The target is a bacterial YdhG-like domain-containing protein: MDISEQVEAYLVGLPEPKQADLRQVHARMLSDFPDSRLWFTDGTNEEGKVVANPNIGYGVFALTYADGSSREFYRVGMSANSSGISVYVLGLDDKTYLSRTYGAEIGKASVTGYCIKFTRLSAIDADVLHAAMSHGMTIDHTA

The starting binder is a nanobody, numbered sequentially along its chain: QVQLQESGGGLVQAGGSLRLSCAASGNTDDILEMGWYRQAPGKEREFVAAIIPGVGVLYADSVKGRFTISRDNAKNTVYLQMNSLKPEDTAVYYCASDRGSYWGQGTQVTVSS

Modelled complex:
Amino acid sequence: MDISEQVEAYLVGLPEPKQADLRQVHARMLSDFPDSRLWFTDGTNEEGKVVANPNIGYGVFALTYADGSSREFYRVGMSANSSGISVYVLGLDDKTYLSRTYGAEIGKASVTGYCIKFTRLSAIDADVLHAAMSHGMTIDHTA
Amino acid sequence: QVQLQESGGGLVQAGGSLRLSCAASGNTDDILEMGWYRQAPGKEREFVAAIIPGVGVLYADSVKGRFTISRDNAKNTVYLQMNSLKPEDTAVYYCASDRGSYWGQGTQVTVSS
Repeated sequence: MDISEQVEAYLVGLPEPKQADLRQVHARMLSDFPDSRLWFTDGTNEEGKVVANPNIGYGVFALTYADGSSREFYRVGMSANSSGISVYVLGLDDKTYLSRTYGAEIGKASVTGYCIKFTRLSAIDADVLHAAMSHGMTIDHTA
Repeated sequence: QVQLQESGGGLVQAGGSLRLSCAASGNTDDILEMGWYRQAPGKEREFVAAIIPGVGVLYADSVKGRFTISRDNAKNTVYLQMNSLKPEDTAVYYCASDRGSYWGQGTQVTVSS
């Protein structure tokens, strides 16, 4: 099953209104970043055990570890869980960037160093969310 | 600041198991990622495993299928379950936050043949 089919199967399984909220955010990302890499992780390890929530991933960068090794990973992730919707902006050097830049304008969300979490898209400013995700898609990770 | 303290190291026969723990204290709300590295005598420190809460887990190829990283959400503690241990796993194992922003002191793991 290709990545787009895996994402659709994931979305179809979500309860409303969460499904509609994720579909709206997802469609906007595809529209504005049509050439970027799409990922889906089902949250299982190699043994098939669930170790994280499923994530839709957008973009690609080299995630580098302290020994100099690296691997490709997605720049921006989105996941539904029992408490809401989480958007992850990975690769930020400044752990205060999201809250300083978007926290006052985004609406009813919890904003941490790499995560924006909300219960409903209607409770937040969707344009501010998209600006945060777009920032994650465009960060220069080479420095 | 963040302080990291490893525990659970020791001597084990090849094929055996150990569970390492890393307790984080201090300003732990700033921690994005927790990970494990190891350093064998005469070698450079190498990545073993990492966990990014909510996102996933990552492993070095040499430990996939044998090691499992996990996190206790309530206690800011990360674990490394090491199964099917081999002599080449002998090393000092270090806990690190945010890909090396903070390091623990290390715990020795020795796997005898």

All structures are models, and every effect on binding is predicted from them rather than measured.

## Round 1

The binder's first swaps are Asp30→His in CDR1 and Ile52→Val in CDR2. Asp30 hydrogen-bonds through its backbone to target Lys95, while Ile52 rests against target Tyr114.

Predicted affinity decreases sharply, so the starting design remains the parent. The variant cannot be placed reliably, leaving no contacts to explain why.

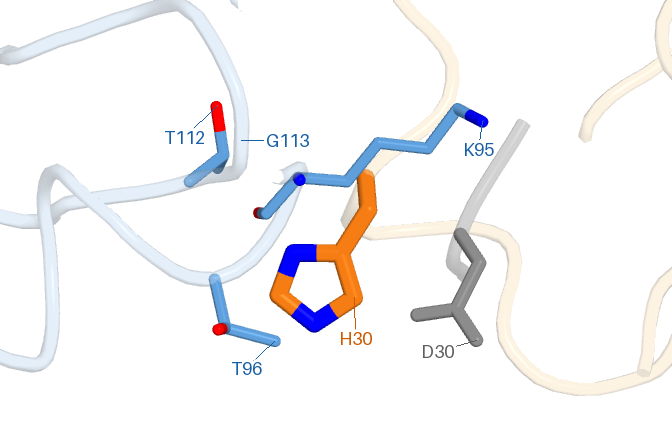
Asp30→His near target Lys95, Thr96, Thr112 and Gly113, with the old side chain gray, the new one orange and target residues blue. These views use one predicted model apiece and draw its polar contacts as dashes; the text counts only contacts that most of the models share.

## Round 2

Leu32→Ile, Ala50→Val and Gly56→Lys alter residues that respectively meet target Tyr114, lie against Tyr65 and graze Ala52.

The variant badly underperforms in silico and is dropped. Its position is uncertain, though branching at 32 and 50 or added bulk at 56 could crowd the interface.

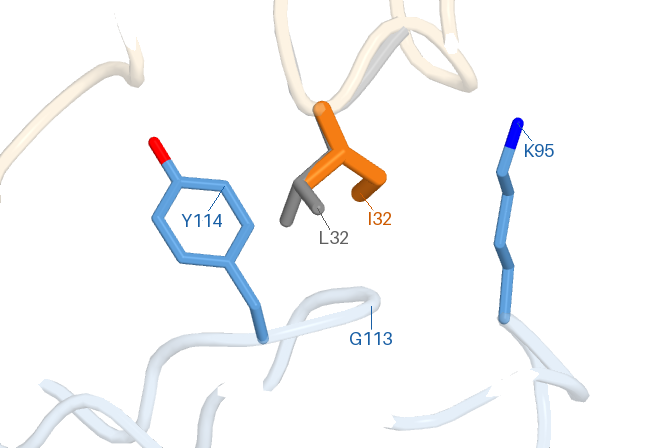
Leu32→Ile, overlaid on the parent's pose, near target Lys95, Gly113 and Tyr114.

## Round 3

CDR1 receives Asp30→Asn, Leu32→Val and Glu33→Ile. The old residues contact target Lys95, Tyr114 and Tyr65 respectively, Glu33 through a hydrogen bond.

Predicted affinity increases, making this the parent. Asn30 lies against target Lys95 and hydrogen-bonds to the Gly113 backbone, Val32 touches both Lys95 and Tyr114, and Ile33 has no stable partner. The loop may sit better, although binder Asp98 loses its salt bridge to Lys95 and binder Arg99 ends up near that like charge.

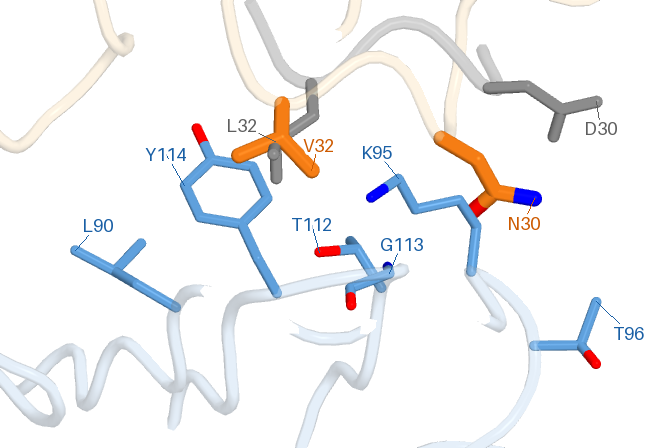
Leu32→Val and Asp30→Asn near target Lys95, Gly113 and Tyr114.

## Round 4

Next come Asn30→Asp, Ile52→Leu and, in CDR3, Arg99→Gly. Asn30 engages target Lys95 and Gly113, Ile52 meets Tyr114, and Arg99 lies along Thr64 and Tyr65.

A large decrease in predicted affinity leaves the parent in place. No dependable pose emerges, but removing the side chain at 99 or reshaping 52 could cost packing.

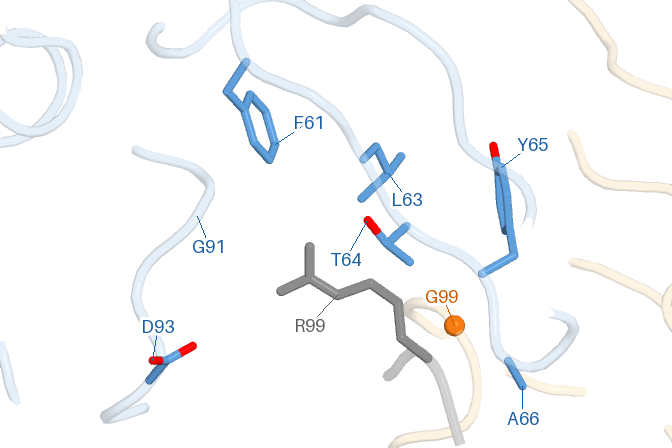
Arg99→Gly near target Leu63, Thr64, Tyr65 and Asp93.

## Round 5

Asn30→Asp returns, with Leu58→Phe and Ser101→Lys. Asn30 still meets target Lys95 and Gly113, Leu58 in CDR2 touches Tyr65, Arg71 and Phe73, and Ser101 has no lasting contact.

This design outperforms the parent in silico and replaces it. Phe58 lies against target Leu63, Arg71 and Phe73, where a flat ring plausibly fills more space than leucine. Binder Ile33 and Ala50 now touch target Tyr65, and Ile52 reaches Leu63. Asp30 keeps the Gly113 hydrogen bond, while Lys101 finds no partner. Its presence in this gain also makes Asp30 an unlikely sole cause of round 4's loss.

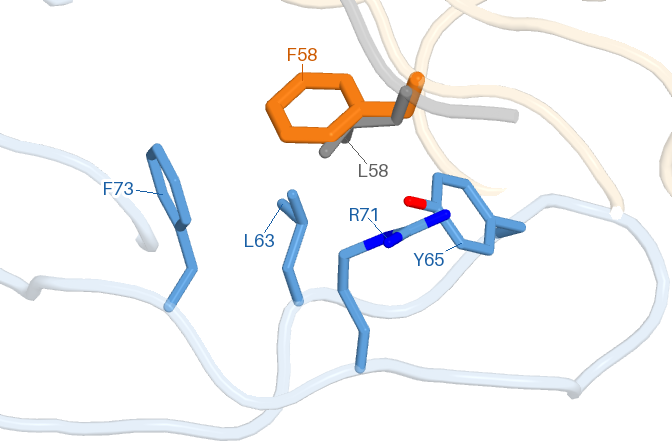
Leu58→Phe among target Leu63, Tyr65, Arg71 and Phe73.

## Round 6

The swaps are Gly54→Pro, Tyr59→Asp and Gly100→Glu. The Gly54 backbone hydrogen-bonds to target Asn55 and Tyr88, the Tyr59 backbone bonds to Arg71, and Gly100 brushes Ala66.

Predicted affinity decreases steeply, and the parent stays. Pro54 trades those bonds for one to the target Asn53 backbone, Asp59 only skims Arg71, and Glu100 leans on Ala66. Proline lacks a backbone NH and restricts the loop, which may disturb its fit.

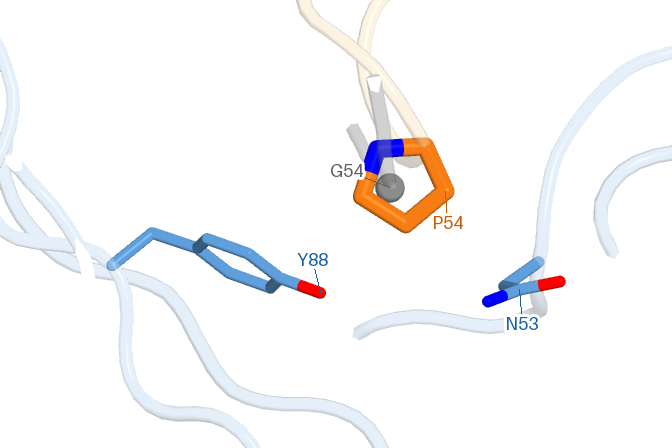
Gly54→Pro beside target Asn53 and Tyr88.

## Round 7

Val55→Ile, Arg99→Gln and Gly100→Met change residues that respectively contact target Phe73 and Tyr88, rest on Thr64 and graze Ala66.

In silico, the variant underperforms by a wide margin and is discarded. Ile55 additionally reaches target Tyr74 and Met100 meets Ala66, but Gln99 merely brushes the stretch from Leu63 to Ala66. Losing a long, positive side chain at 99 may outweigh the added packing.

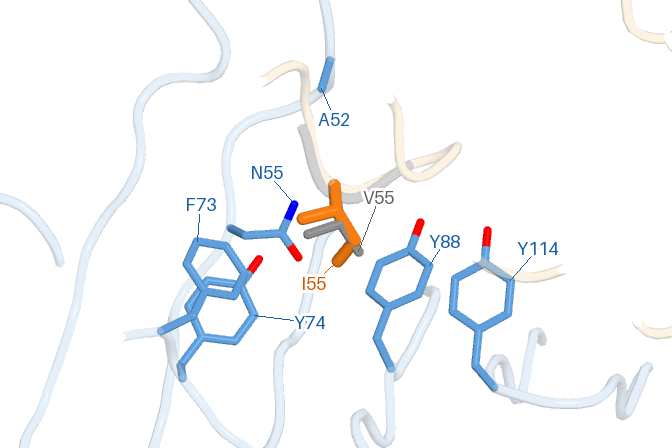
Val55→Ile near target Phe73, Tyr74 and Tyr88.

## Round 8

Gly54→Val and Phe58→Ile both fall in CDR2. Gly54 bonds to target Asn55 and Tyr88, while Phe58 covers Leu63, Arg71 and Phe73.

The parent is kept, as predicted affinity decreases greatly. The modelled placement is unreliable, but valine may not tolerate glycine's backbone shape, and isoleucine offers less surface than a ring.

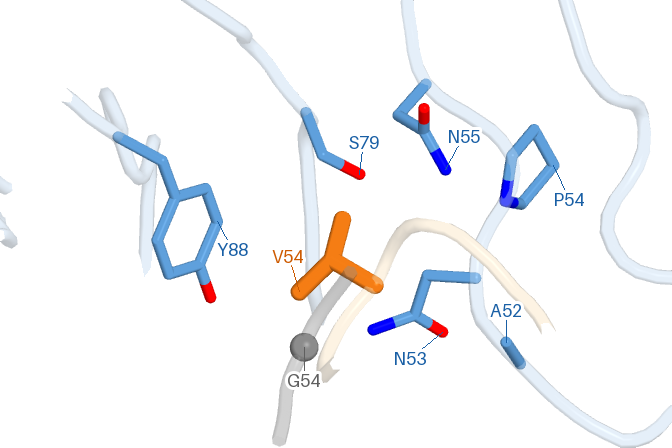
Gly54→Val near target Asn53, Asn55 and Tyr88.

## Round 9

Phe58→Ile now accompanies Asp30→Glu and Pro53→Trp. Phe58 has the same partners, Asp30 meets target Lys95 and Gly113, and the Pro53 backbone hydrogen-bonds to Tyr114.

This combination heavily underperforms in silico and is set aside. Glu30 and Trp53 lose their positions' hydrogen bonds and only graze target Lys95 and Tyr88, respectively. Ile58 exchanges target Leu63 for Tyr65. Several weakened contacts may add up.

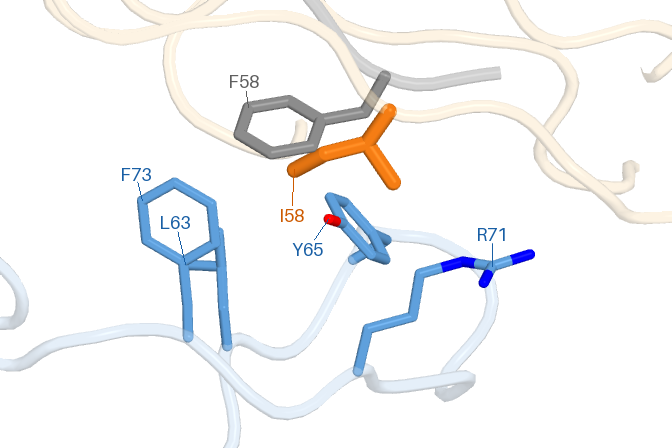
Phe58→Ile among target Leu63, Tyr65, Arg71 and Phe73.

## Round 10

Thr28→Ile alters a CDR1 residue with no regular partner, and Val32→Asn one that touches target Lys95 and Tyr114.

Predicted affinity is essentially unchanged, so the parent stays. Ile28 remains unengaged and Asn32 keeps both contacts, suggesting that a compact residue at 32 need not be hydrophobic.

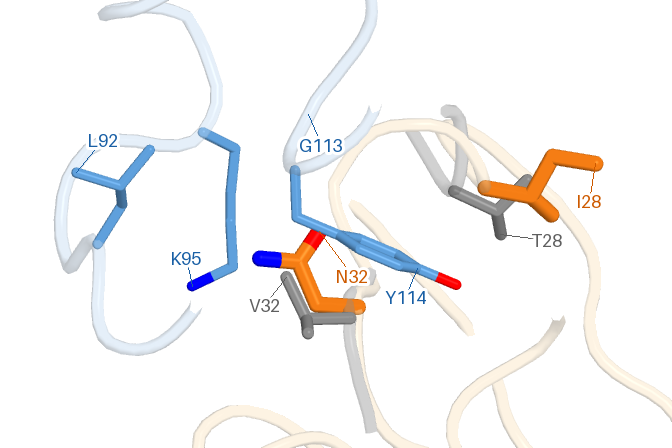
Val32→Asn and Thr28→Ile, with target Leu92, Lys95, Gly113 and Tyr114.

## Round 11

Asp30→Tyr is paired with Gly100→Ser. Asp30 lies against target Lys95 and bonds to the Gly113 backbone, while Gly100 skims Ala66.

The variant roughly matches the parent in silico and is not adopted. Tyr30 spreads across target Lys95, Thr96, Thr112 and Gly113, perhaps offsetting the lost hydrogen bond. Ser100 makes no consistent contact.

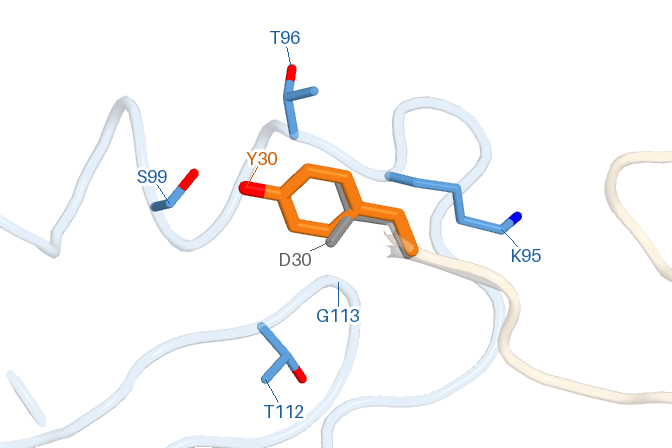
Asp30→Tyr near target Lys95, Thr96, Thr112 and Gly113.

## Round 12

Ala50→Ser, Arg99→Phe and Gly100→Asp replace residues that respectively touch target Tyr65, rest on Thr64 and brush Ala66.

Predicted affinity decreases markedly, and none is kept. Ser50 hydrogen-bonds to target Tyr65, Phe99 shifts to Leu63, and Asp100 hardly reaches Ala66. Binder Ile52 and Phe58 lose Leu63, so the new ring may displace useful packing. CDR3 also becomes more negative near target Asp93.

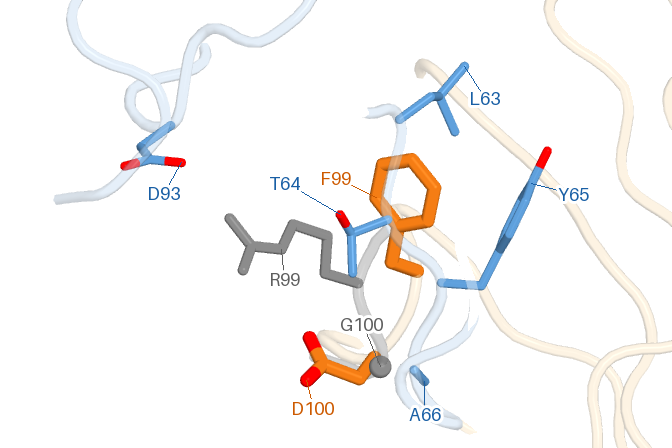
Arg99→Phe and Gly100→Asp near target Leu63, Thr64, Ala66 and Asp93.

## Round 13

The swaps are Tyr59→Arg and Arg99→Lys. Tyr59 bonds to target Arg71 through its backbone, and Arg99 lies against Thr64.

Predicted affinity increases, and this becomes the parent. Arg59 forms salt bridges with target Glu46 and Glu47, while Lys99 keeps Thr64 and pairs with Asp93. The backbone of binder Gly65 also bonds to Glu47. Matching positive side chains to acidic loops probably helps, though the two swaps' shares cannot be separated.

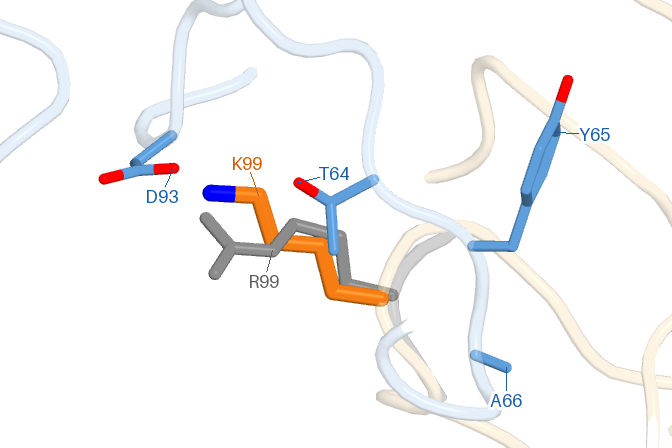
Arg99→Lys near target Thr64, Tyr65, Ala66 and Asp93.

## Round 14

Val32→Leu, Gly54→Pro and Phe58→Tyr come together. Val32 touches target Lys95 and Tyr114, Gly54 bonds to Asn55 and Tyr88, and Phe58 meets Leu63, Arg71 and Phe73.

The result strongly underperforms in silico, leaving the parent unchanged. Leu32 exchanges target Lys95 for Leu90, Pro54 loses the hydrogen bond to Tyr88, and Tyr58 gives up Leu63 and Phe73 while gaining Tyr65. Proline may again distort the loop, and the added hydroxyl may suit the hydrophobic patch poorly.

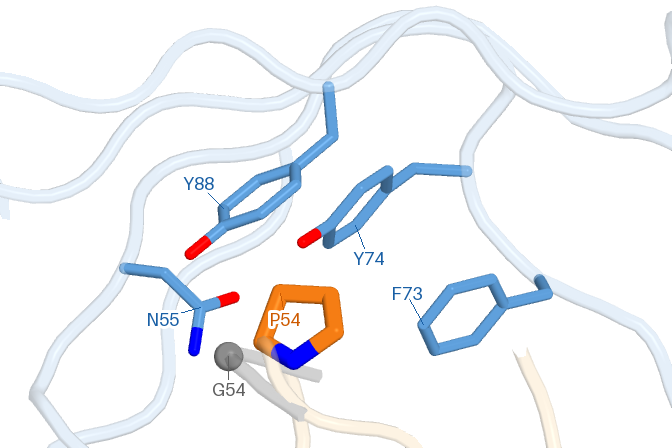
Gly54→Pro, with the parent overlaid on the new pose, near target Asn55, Phe73, Tyr74 and Tyr88.

## Round 15

Gly56→Leu, Val57→Tyr and Gly100→Ile all add bulk. The glycines graze target Ala52 and Ala66 respectively, and Val57 rests on Val51.

Predicted affinity decreases substantially, so the variant is dropped. Leu56 reaches target Phe73, Tyr57 keeps Val51 and hydrogen-bonds to Asn45, and Ile100 has no steady partner. These contacts do not explain the loss, though replacing glycines could strain the loops.

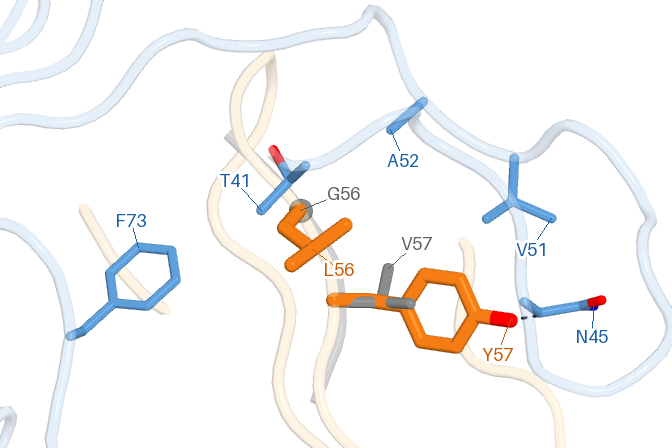
Val57→Tyr and Gly56→Leu near target Asn45, Val51, Ala52 and Phe73.

## Round 16

Ala50→Phe and Ile52→Met alter residues lying against target Tyr65 and against Leu63 and Tyr114, respectively.

The pair falls far short in silico, and the parent holds. Phe50 touches target Leu63 and Tyr65, Met52 trades Tyr114 for Leu90, and binder Ile33 moves from Tyr65 to Tyr114. The larger ring may be pushing well-fitted neighbors aside.

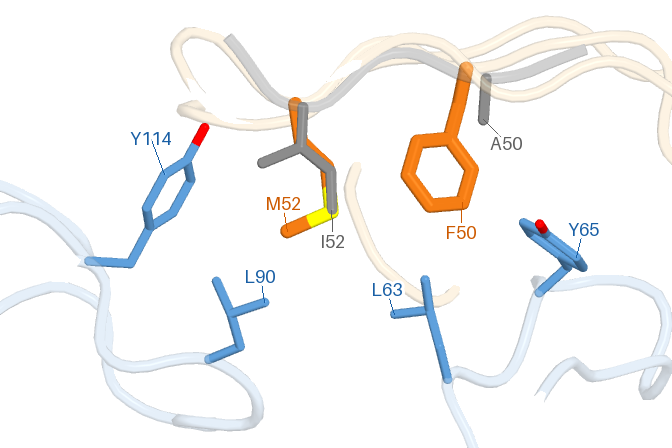
Ile52→Met and Ala50→Phe among target Leu63, Tyr65, Leu90 and Tyr114.

## Round 17

Ile33→Glu, Arg59→Tyr and Lys101→Ser restore starting residues. Ile33 touches target Tyr65, Arg59 pairs with Glu46 and Glu47, and Lys101 has no stable contact.

Predicted affinity decreases, and the parent is retained. Glu33 only brushes target Tyr65, Tyr59 regains its backbone bond to Arg71 but forms no salt bridges, and Ser101 stays unengaged. Lost charge pairing and looser packing are both plausible causes.

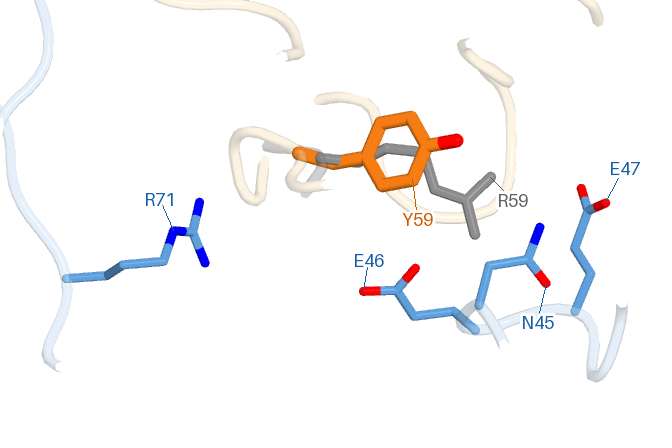
Arg59→Tyr near target Asn45, Glu46, Glu47 and Arg71.

## What the predictions favor

The best design comes from round 13 and far outperforms the start in silico. It carries Leu32→Val, Glu33→Ile, Leu58→Phe, Tyr59→Arg, Arg99→Lys and Ser101→Lys: QVQLQESGGGLVQAGGSLRLSCAASGNTDDIVIMGWYRQAPGKEREFVAAIIPGVGVFRADSVKGRFTISRDNAKNTVYLQMNSLKPEDTAVYYCASDKGKYWGQGTQVTVSS

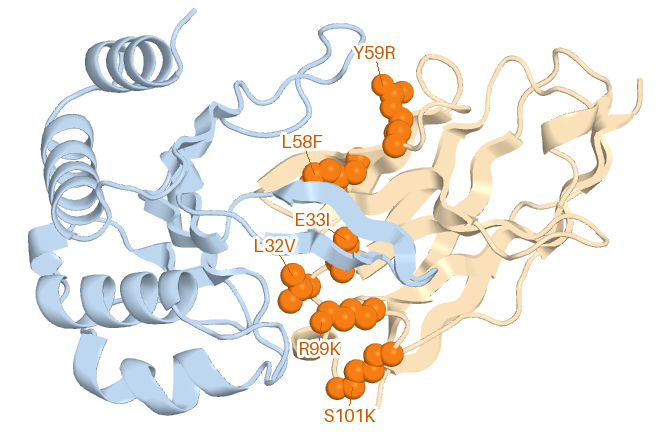
The final complex, with the target pale blue, the binder pale orange and side chains that differ from the start as orange spheres.

Because swaps come in groups, individual preferences remain inferences. The predictions favor close hydrophobic packing on the target's strands: binder Ile33 and a small Ala50 at Tyr65, Ile52 between Leu63 and Tyr114, Val55 at Phe73 and Tyr88, and Phe58 across Leu63, Arg71 and Phe73. Binder Pro53 and Gly54 supply backbone hydrogen bonds, while framework Tyr37, Phe47 and Trp103 hold the target's Tyr65 to Asp67 stretch.

Around that core, they favor complementary charges, with binder Arg59 and Lys64 at the target's Glu46 and Glu47 loop, Lys99 at Asp93, and Asp98 at Lys95. Binder position 32 suits a compact residue, 28 and 30 allow some variety, and Lys101 has no evident contact role.

The predictions argue against replacing binder Ala50, Ile52, Gly54 or Phe58, adding bulk at 56 or 100, and removing the positive charge at 59 or 99. On this target, extra contacts appear to be worth little unless loop shape and existing packing survive.